# Varying an antibody Fv against S-protein homolog 30

An arginine on a loop of S-protein homolog 30, a Brassicaceae protein, touches both chains of the antibody Fv examined here. Every structure below is computed, and every shift in binding is a prediction rather than a measurement.

Target sequence: MLVTITCFGLNQACIKNHVVILNLLAPGRILEYHCYSNVDDLGVKRLDFNATPFTIKFHDEIPNLTKWNCILRQGPNNSMEYSYDVEVYKAGPRLIPRCGQLRAWAARIDGIYFARKYNTPLKRVLFWNK

Starting Fv: VH: QVQLVQSGAEVKKPGSSVKVSCKASGYTFREYPIEWVRQAPGQGLEWMGIINPKYDKTDYNQRFKGRVTITADESTSTAYMELSSLRSEDTAVYYCARADLYALGALDLWGQGTLVTVSS VL: DIVMTQTPLSLSVTPGQPASISCRSSQSLLFSIGVYLLHWYLQKPGQSPQLLIYEASNRASGVPDRFSGSGSGTDFTLKISRVEAEDVGVYYCMQALQNPVTFGQGTKLEIK

Here is the predicted structure of the unmutated complex.
């Protein structure tokens, strides 16, 4: 049967890249986040503890210029006194666009945690600024 | 099925040019950069340059500037590398390779190589 | 240009024994948090190079789990937990952080 040969060896579509923001602070603690790129500014938003993660889905721009930053803020009594402006994604280098990239960022009381692959433990990579 | 097939071996005289072809099959040629790497007999690997067919943009190793031209023809899914003003030290196997889009710049698919021999 | 230095340049190993190859770059290969643009290739005798490890520590499809990569910054290591006869060839590290792309000198692995 000819129908079963199909797409073996064909290139798959370039799956969008994902930046994911999680609030893993503590019950009652709000994460304030402000994500922006050279093209888009998503404004200041708030994420409740353990709520559905915020996700940015995108392809790299042409030429490879895509960069995303998220300003993260948190603090006791929602003071927002701790912050970090995180470069959550950068395209490139060398004329090579990227597909299917994951960048997962989680806010915790003791710092900012990161994972690059699904089913991989988050690891602390940044400490909050005051 | 997913492959890069290069043109056959060539024997050239000093001062001439060679143009090596690299035909892609089994994937969407336009979406992947092609890089060129050469290997002199008994030597290591030397990067020559890159083309991104989607944008028709190239970059070259400065050590070859002025002598190497990399092009692509989307209609035939073929990349080309032309090296001019050949010298005996240009005797090498020339490889084309595809840059992966998920493993940022890893060369996950290589052609079989093309031996270019430069002798008088 | 980023200079890539491999050690040793030659390695003779008894089958079943481990092997370790070091690659050092003249500057950090950090592209972004958690991403080092260092790749490893094996060129078996008479063949084109083949990808083994990408982004320092990820095995390419079809590569046996006896191969592993590690390292960060400027220092990277390829390990083979148990060398087999099919592992003979020349191993190259490659930086993909900037043009010109550069390779280590190669490490020839042979069976004793």
């Amino acid at each position: 049967m000819l129908v079963t040969i199909t797409c073996f060896g064909l290139n798959q579509a370039c799956i969008k890249n994902h930046v994911v923001i999680l609030n893993l602070l503590a019950p009652g603690r709000i994460l304030e986040y402000h994500c922006y790129s050279n093209v888009d500014d998503l404004g200041v938003k708030r994420l409740d503890f353990n709520a559905t993660p915020f996700t940015i889905k995108f392809h790299d721009e042409i030429p490879n210029l895509t960069k995303w930053n998220c300003i993260l803020r948190q603090g006791p009594n929602n003071s927002m006194e701790y912050s970090y402006d995180v470069e959550v994604y950068k395209a490139g280098p060398r004329l090579i666009p990227r597909c299917g990239q994951l960048r997962a960022w989680a806010a915790r009381i003791d710092g900012i945690y990161f994972a690059r692959k699904y089913n991989t433990p988050l690891k602390r990579v940044l400490f909050w600024n005051k | 099925q997913v492959q890069l097939v290069q043109s056959g071996a060539e024997v050239k005289k000093p001062g001439s040019s060679v143009k090596v072809s690299c035909k892609a099959s089994g994937y969407t040629f336009r979406e992947y950069p092609i890089e060129w790497v050469r290997q002199a007999p008994g030597q290591g690997l030397e990067w020559m340059g890159i083309i991104n067919p989607k944008y028709d943009k190239t970059d070259y190793n400065q050590r070859f500037k002025g002598r190497v031209t990399i092009t692509a023809d989307e209609s035939t899914s073929t990349a080309y590398m032309e090296l001019s003003s050949l010298r005996s030290e240009d005797t090498a196997v020339y490889y084309c390779a595809r840059a992966d889009l998920y493993a940022l710049g890893a060369l996950d698919l290589w052609g079989q190589g093309t031996l270019v021999t430069v002798s008088s | 240009d980023i200079v890539m230095t491999q050690t040793p340049l030659s390695l003779s190993v008894t089958p079943g024994q481990p092997a370790s190859i070091s690659c050092r770059s003249s500057q950090s290969l950090l592209f972004s948090i958690g991403v080092y643009l260092l790749h490893w290739y094996l060129q078996k005798p008479g063949q084109s190079p083949q990808l083994l490890i990408y982004e320092a520590s990820n095995r390419a499809s079809g590569v046996p789990d006896r191969f592993s990569g590690s390292g960060s910054g400027t220092d990277f290591t390829l390990k083979i937990s148990r060398v087999e006869a099919e592992d003979v060839g020349v191993y190259y590290c490659m930086q993909a952080l900037q043009n010109p792309v550069t390779f280590g000198q190669g490490t020839k692995l042979e069976i004793k």

The prefixes H: and L: mark heavy- and light-chain residues, numbered sequentially along each chain; target residues have no prefix. At the start, that arginine, Arg94, forms a salt bridge with H:Glu35. The heavy chain covers the neighboring Leu95, Ile96 and Pro97, while the light chain meets Pro93 and the basic residues Arg98, Arg116 and Lys117. Each candidate is built on and compared with the parent sequence, the best design so far.

## H:Leu101Val/L:Gly34Asp

With H:Leu101Val/L:Gly34Asp, computed binding goes up. In CDR-H3, the shorter valine preserves leucine's packing against Pro97 and Cys99 and its backbone hydrogen bond to Cys99, while H:Pro33 gains contact with Pro97. The aspartate in CDR-L1 only grazes Val125. These small differences do not clearly explain the gain. Both changes are carried forward.

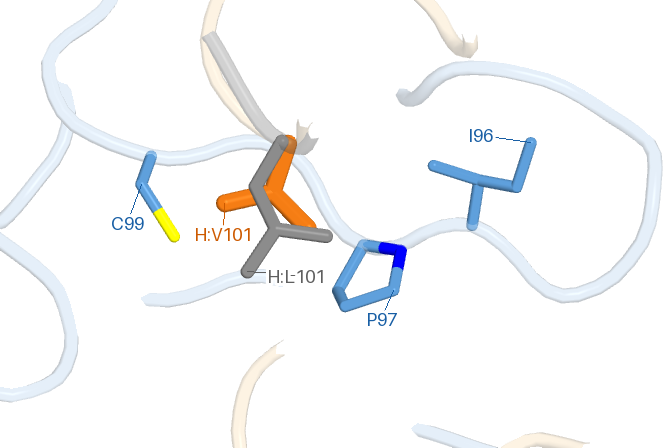
H:Leu101Val is shown with the old side chain in gray, the new one in orange, and target residues Ile96, Pro97 and Cys99 in blue. Dashes in these pictures mark polar contacts in a single prediction; the description keeps to bonds found in a majority of the models.

## H:Thr28Ile/H:Ile50Arg

The candidate H:Thr28Ile/H:Ile50Arg comes out far behind in the prediction, and no reliable bound structure emerges. In the parent sequence, H:Thr28 merely brushes Gln12 and Ala13, whereas H:Ile50 in CDR-H2 rests against Leu95 and Ile96. A charge against those hydrophobic side chains is the likelier problem, though neither change is tested alone.

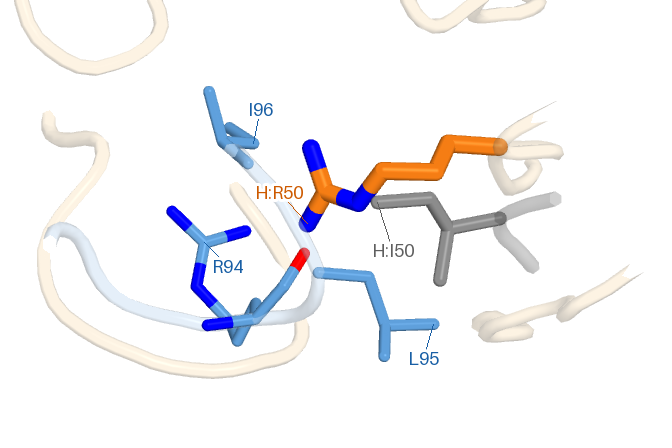
H:Ile50Arg is shown beside Arg94, Leu95 and Ile96.

## H:Glu35Lys/L:Leu97Ala

H:Glu35Lys/L:Leu97Ala is predicted to diminish binding sharply. The model cannot place this Fv with confidence, so only the old contacts offer clues. Lysine replaces the acidic partner of Arg94 with a like charge, probably turning attraction into repulsion. L:Leu97 in CDR-L3 has only marginal contact with Pro93 and Arg94 to lose.

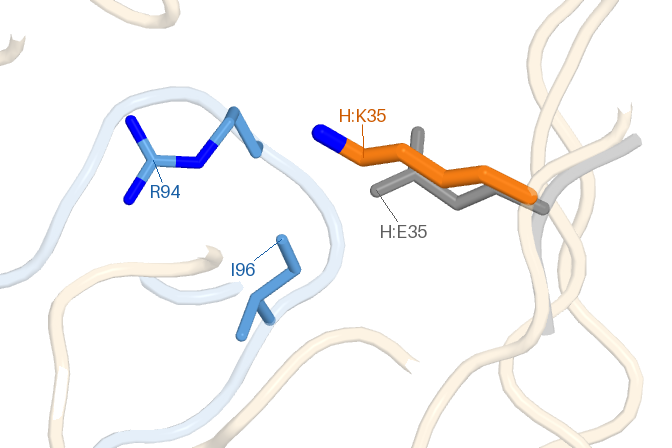
H:Glu35Lys appears with Arg94 and Ile96.

## L:Phe31Asn

The single change L:Phe31Asn gives a poorer predicted binder. The phenylalanine in CDR-L1 lies across Lys90, Ala91, Gly92 and Pro93, but asparagine only skims Arg98. Nearby, L:Leu37 loses Pro93, and L:Ile33 trades Trp105 and Val125 for Arg103. A small polar amide apparently cannot cover this stretch as a broad ring does.

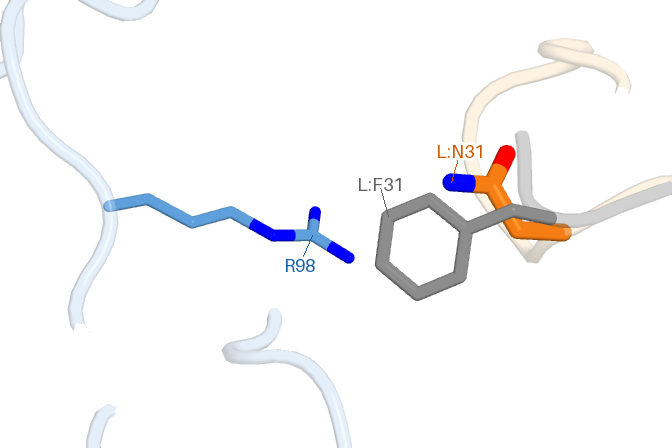
L:Phe31Asn is shown near Arg98, with the old binder overlaid on the new pose.

## H:Pro33Tyr/L:Ile33Trp

Computed binding goes down steeply with H:Pro33Tyr/L:Ile33Trp. The tyrosine in CDR-H1 keeps proline's contacts with Ile96 and Pro97 and hydrogen-bonds to the Leu95 backbone. However, H:Asn52 loses its own bond to that backbone, H:Ile50 leaves Leu95, and H:Ala99 leaves Ile96. The tryptophan retains Val125 and exchanges Trp105 for Phe114. The added bulk may unsettle more than it contributes.

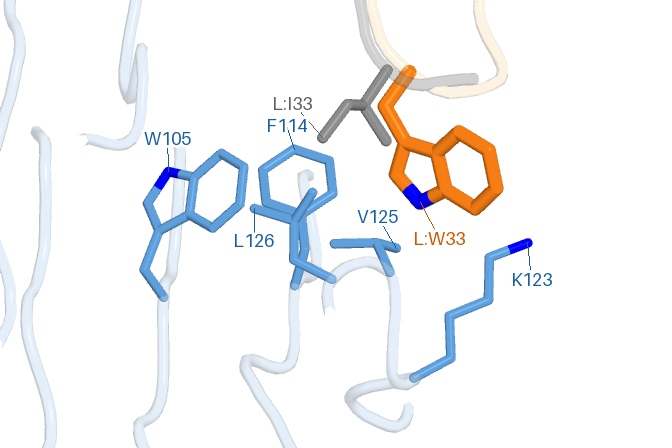
L:Ile33Trp is drawn among Trp105, Phe114, Lys123, Val125 and Leu126.

## H:Glu35Arg/H:Tyr102Trp

H:Glu35Arg/H:Tyr102Trp is a much poorer predicted binder, with no dependable model of the complex. Again a positive residue replaces the salt-bridge partner of Arg94, which suggests that the acid matters. The tryptophan could also hurt, since H:Tyr102 fits against Cys99 and Gly100 and hydrogen-bonds to the Ile15 backbone.

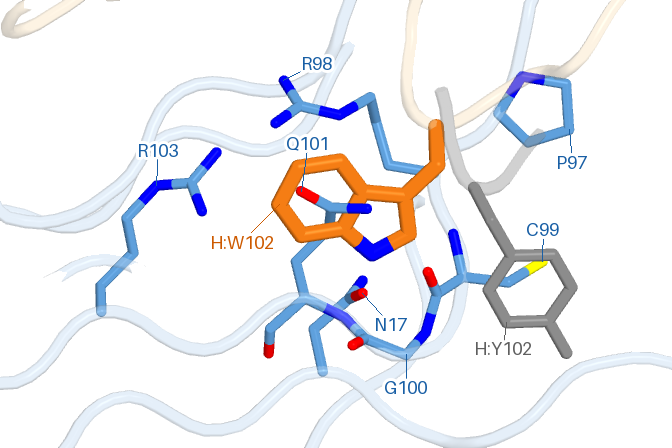
H:Tyr102Trp is overlaid on the earlier design's pose, near Asn17, Pro97 through Gln101, and Arg103.

## H:Pro33Leu/L:Phe31Val

Combining H:Pro33Leu/L:Phe31Val puts the candidate far behind in the prediction. Leucine meets Leu95 and Ile96 instead of Ile96 and Pro97, while H:Ile50 and H:Lys57 lose Leu95 and H:Ala99 loses Ile96. Valine gives up the ring's broad contact and scarcely reaches Pro93 and Arg98. Hydrophobic character alone seems insufficient when the shapes differ.

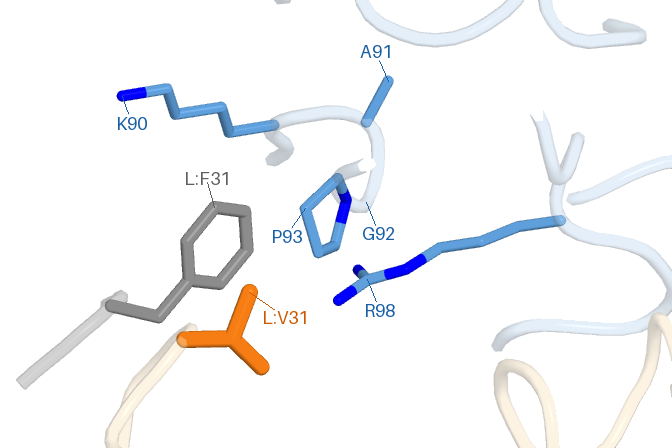
L:Phe31Val is shown with Lys90 through Pro93 and Arg98.

## H:Pro33Ile

On its own, H:Pro33Ile is predicted to diminish binding. Isoleucine touches Ile96 and Pro97 just as proline does, yet H:Ala99 again parts from Ile96. Tyrosine, leucine and isoleucine all share this loss, so compact proline may let the target loop settle more closely against the heavy chain.

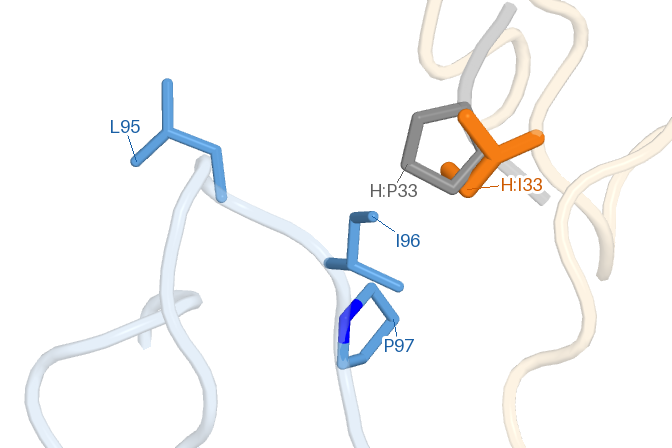
H:Pro33Ile appears beside Leu95, Ile96 and Pro97.

## H:Asn52Ser/L:Asn58Asp

H:Asn52Ser/L:Asn58Asp comes out ahead in the prediction. In CDR-L2, a neutral hydrogen bond to Lys117 gives way to salt bridges with Arg116 and Lys117, a plausible benefit on this basic surface. In CDR-H2, serine keeps the bond to the Leu95 backbone and also packs against that residue. H:Lys54 and H:Tyr55 gain Pro97, although H:Ile50 loses Ile96 and L:Val35 loses Arg116. Either change could be responsible, and both enter the parent sequence.

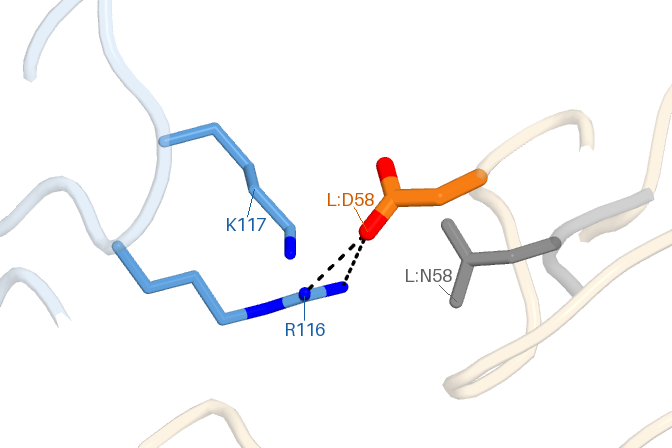
L:Asn58Asp is drawn with Arg116 and Lys117.

## H:Tyr55Lys/L:Phe31Tyr

With H:Tyr55Lys/L:Phe31Tyr, computed binding goes down. H:Tyr55 nestles among Ile62, Pro63, Leu95 and Pro97 and hydrogen-bonds to Asn64; the flexible lysine finds no lasting partner. H:Ser52 also loses its bond to Leu95. The light-chain tyrosine preserves the ring's packing and bonds to the Ala91 backbone, though the bond to Lys90 disappears. The missing heavy-chain ring is therefore the more likely cause.

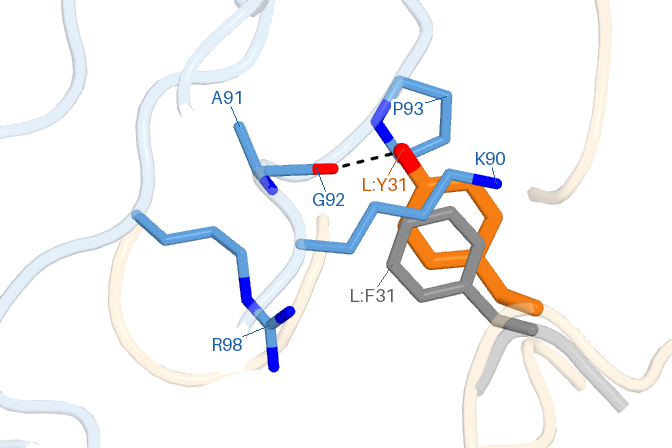
L:Phe31Tyr is shown alongside Lys90 through Pro93 and Arg98.

## H:Lys57Phe/H:Gly105Trp

H:Lys57Phe/H:Gly105Trp leaves predicted binding essentially unchanged. Where glycine in CDR-H3 hardly reaches Ile96, tryptophan contacts Gly92, Pro93, Arg94, Ile96 and Arg98. Phenylalanine keeps lysine's contact with Leu95 and adds Ile96. Losses elsewhere may offset this extra packing: H:Pro33 leaves Pro97, H:Ile50 leaves Leu95, and H:Ser52 loses its hydrogen bond. Neither change is kept.

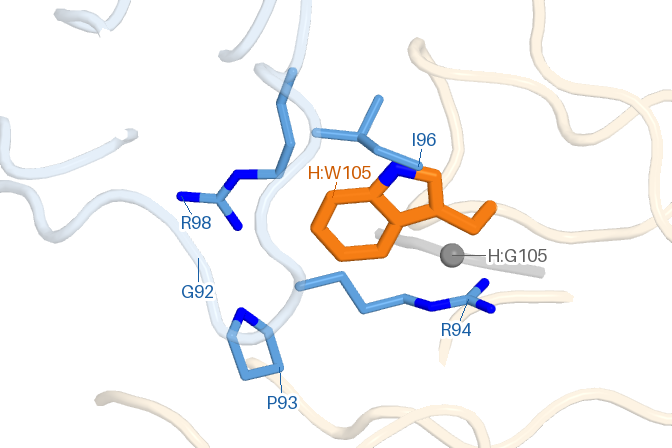
H:Gly105Trp appears with Gly92, Pro93, Arg94, Ile96 and Arg98.

## L:Val35Glu

L:Val35Glu is predicted to boost binding. Valine in CDR-L1 makes only glancing contact with Arg103 and Arg116, whereas glutamate forms salt bridges with Arg98 and Arg103. Its reach and negative charge seem to outweigh a few contacts lost elsewhere, including that of L:Ile33 with Leu126. Here the gain belongs to a single change, which joins the parent sequence.

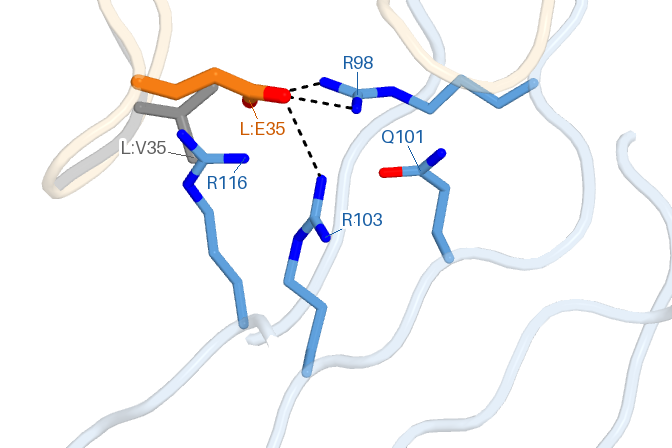
L:Val35Glu is drawn among Arg98, Gln101, Arg103 and Arg116.

## H:Lys54Trp/H:Val101Tyr

The candidate H:Lys54Trp/H:Val101Tyr is a poorer predicted binder. Tryptophan keeps Pro97 and adds Cys14. Tyrosine still lies against Pro97 and Cys99, but the backbone bond to Cys99, shared by leucine and valine, disappears. Neighboring H:Tyr102 loses its bonds to Ile15 and Gln101, suggesting that extra bulk pushes CDR-H3 out of alignment.

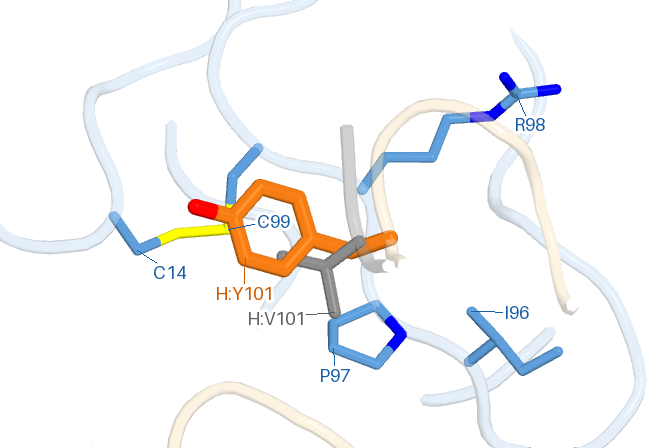
H:Val101Tyr is shown with Cys14 and Ile96 through Cys99.

## L:Ser32Tyr/L:Glu35Arg

L:Ser32Tyr/L:Glu35Arg comes out behind in the prediction. Serine only brushes Lys90 and Arg98, while tyrosine hydrogen-bonds to the backbone of Glu87, Val88 and Tyr89. Arginine bonds to Gln101, but it forfeits the salt bridges to Arg98 and Arg103 and brings positive charge close to Arg103 and Arg116. That reversal probably costs more than the new bonds return.

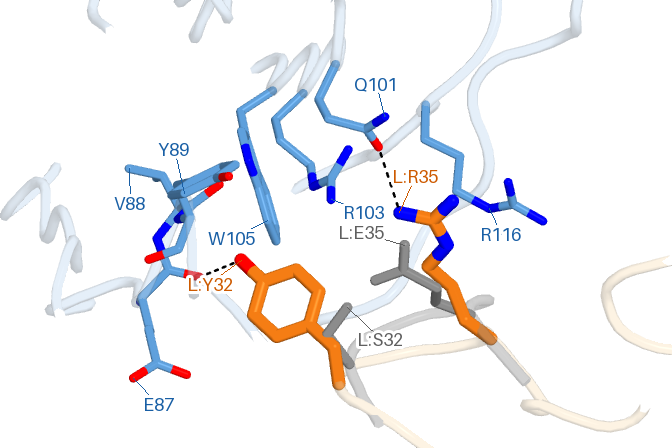
L:Ser32Tyr/L:Glu35Arg appears with Glu87 through Tyr89, Gln101, Arg103, Trp105 and Arg116.

## L:Phe31Leu/L:Ser32Arg

Computed binding holds about level with L:Phe31Leu/L:Ser32Arg. Of phenylalanine's contacts, leucine retains only Pro93. Arginine, unlike serine, reaches Glu87 for a salt bridge and a backbone hydrogen bond, and L:Asp34 gains a salt bridge with Arg116. These polar gains may compensate for the lost packing. The parent sequence stays as it is.

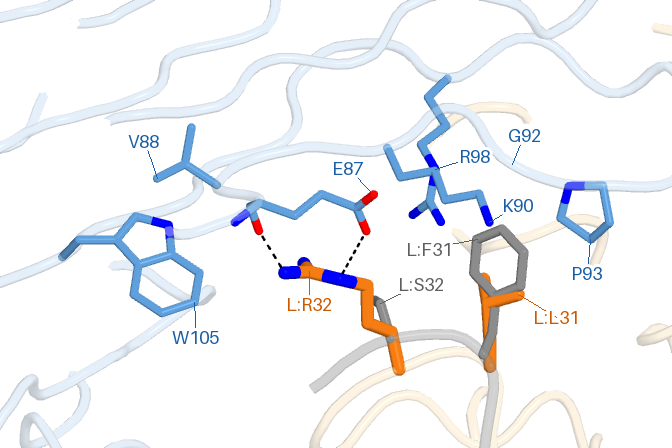
L:Phe31Leu/L:Ser32Arg is drawn near Glu87, Val88, Lys90, Gly92, Pro93, Arg98 and Trp105.

## H:Asn52Ser/H:Leu101Val/L:Gly34Asp/L:Val35Glu/L:Asn58Asp

The best design of the series carries these five changes. It is a far better predicted binder than the starting Fv, and its interface is modelled with confidence.

Final Fv: VH: QVQLVQSGAEVKKPGSSVKVSCKASGYTFREYPIEWVRQAPGQGLEWMGIISPKYDKTDYNQRFKGRVTITADESTSTAYMELSSLRSEDTAVYYCARADVYALGALDLWGQGTLVTVSS VL: DIVMTQTPLSLSVTPGQPASISCRSSQSLLFSIDEYLLHWYLQKPGQSPQLLIYEASDRASGVPDRFSGSGSGTDFTLKISRVEAEDVGVYYCMQALQNPVTFGQGTKLEIK

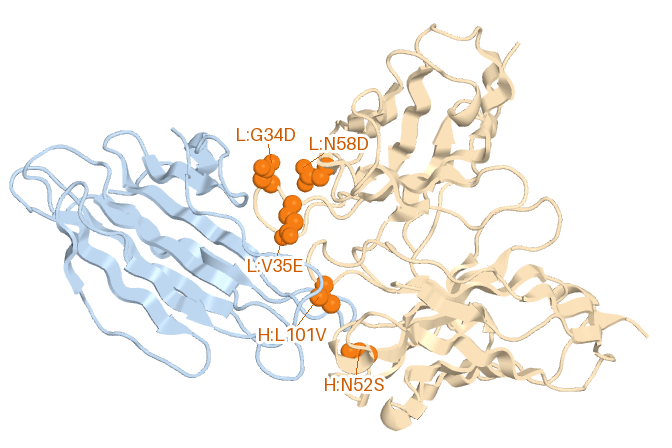
The whole final complex shows the target in pale blue, the binder in pale orange, and the side chains that differ from the start as orange spheres.

## What this target wants from a binder

The predictions favor acids facing the target's basic residues: H:Glu35 at Arg94, L:Glu35 at Arg98 and Arg103, L:Glu55 at Arg116, and L:Asp58 at Lys117. Every candidate with a positive residue at position 35 of either chain falls behind, although each also carries a second change.

Around Leu95 through Cys99, they favor compact side chains: H:Pro33 for close packing, and H:Ser52 and H:Val101 for hydrogen bonds to the target backbone. Aromatic rings suit the flanks, with H:Tyr55 against Ile62 and Pro63, H:Tyr102 against Ile15, Cys99 and Gly100, and L:Phe31 across Lys90 through Pro93. Leucine at that last position breaks even when paired with L:Ser32Arg.

The predictions argue against putting charge at H:Ile50, enlarging H:Pro33, or removing the flanking rings without compensation. They also give no reward for extra bulk that comes at the expense of existing backbone hydrogen bonds.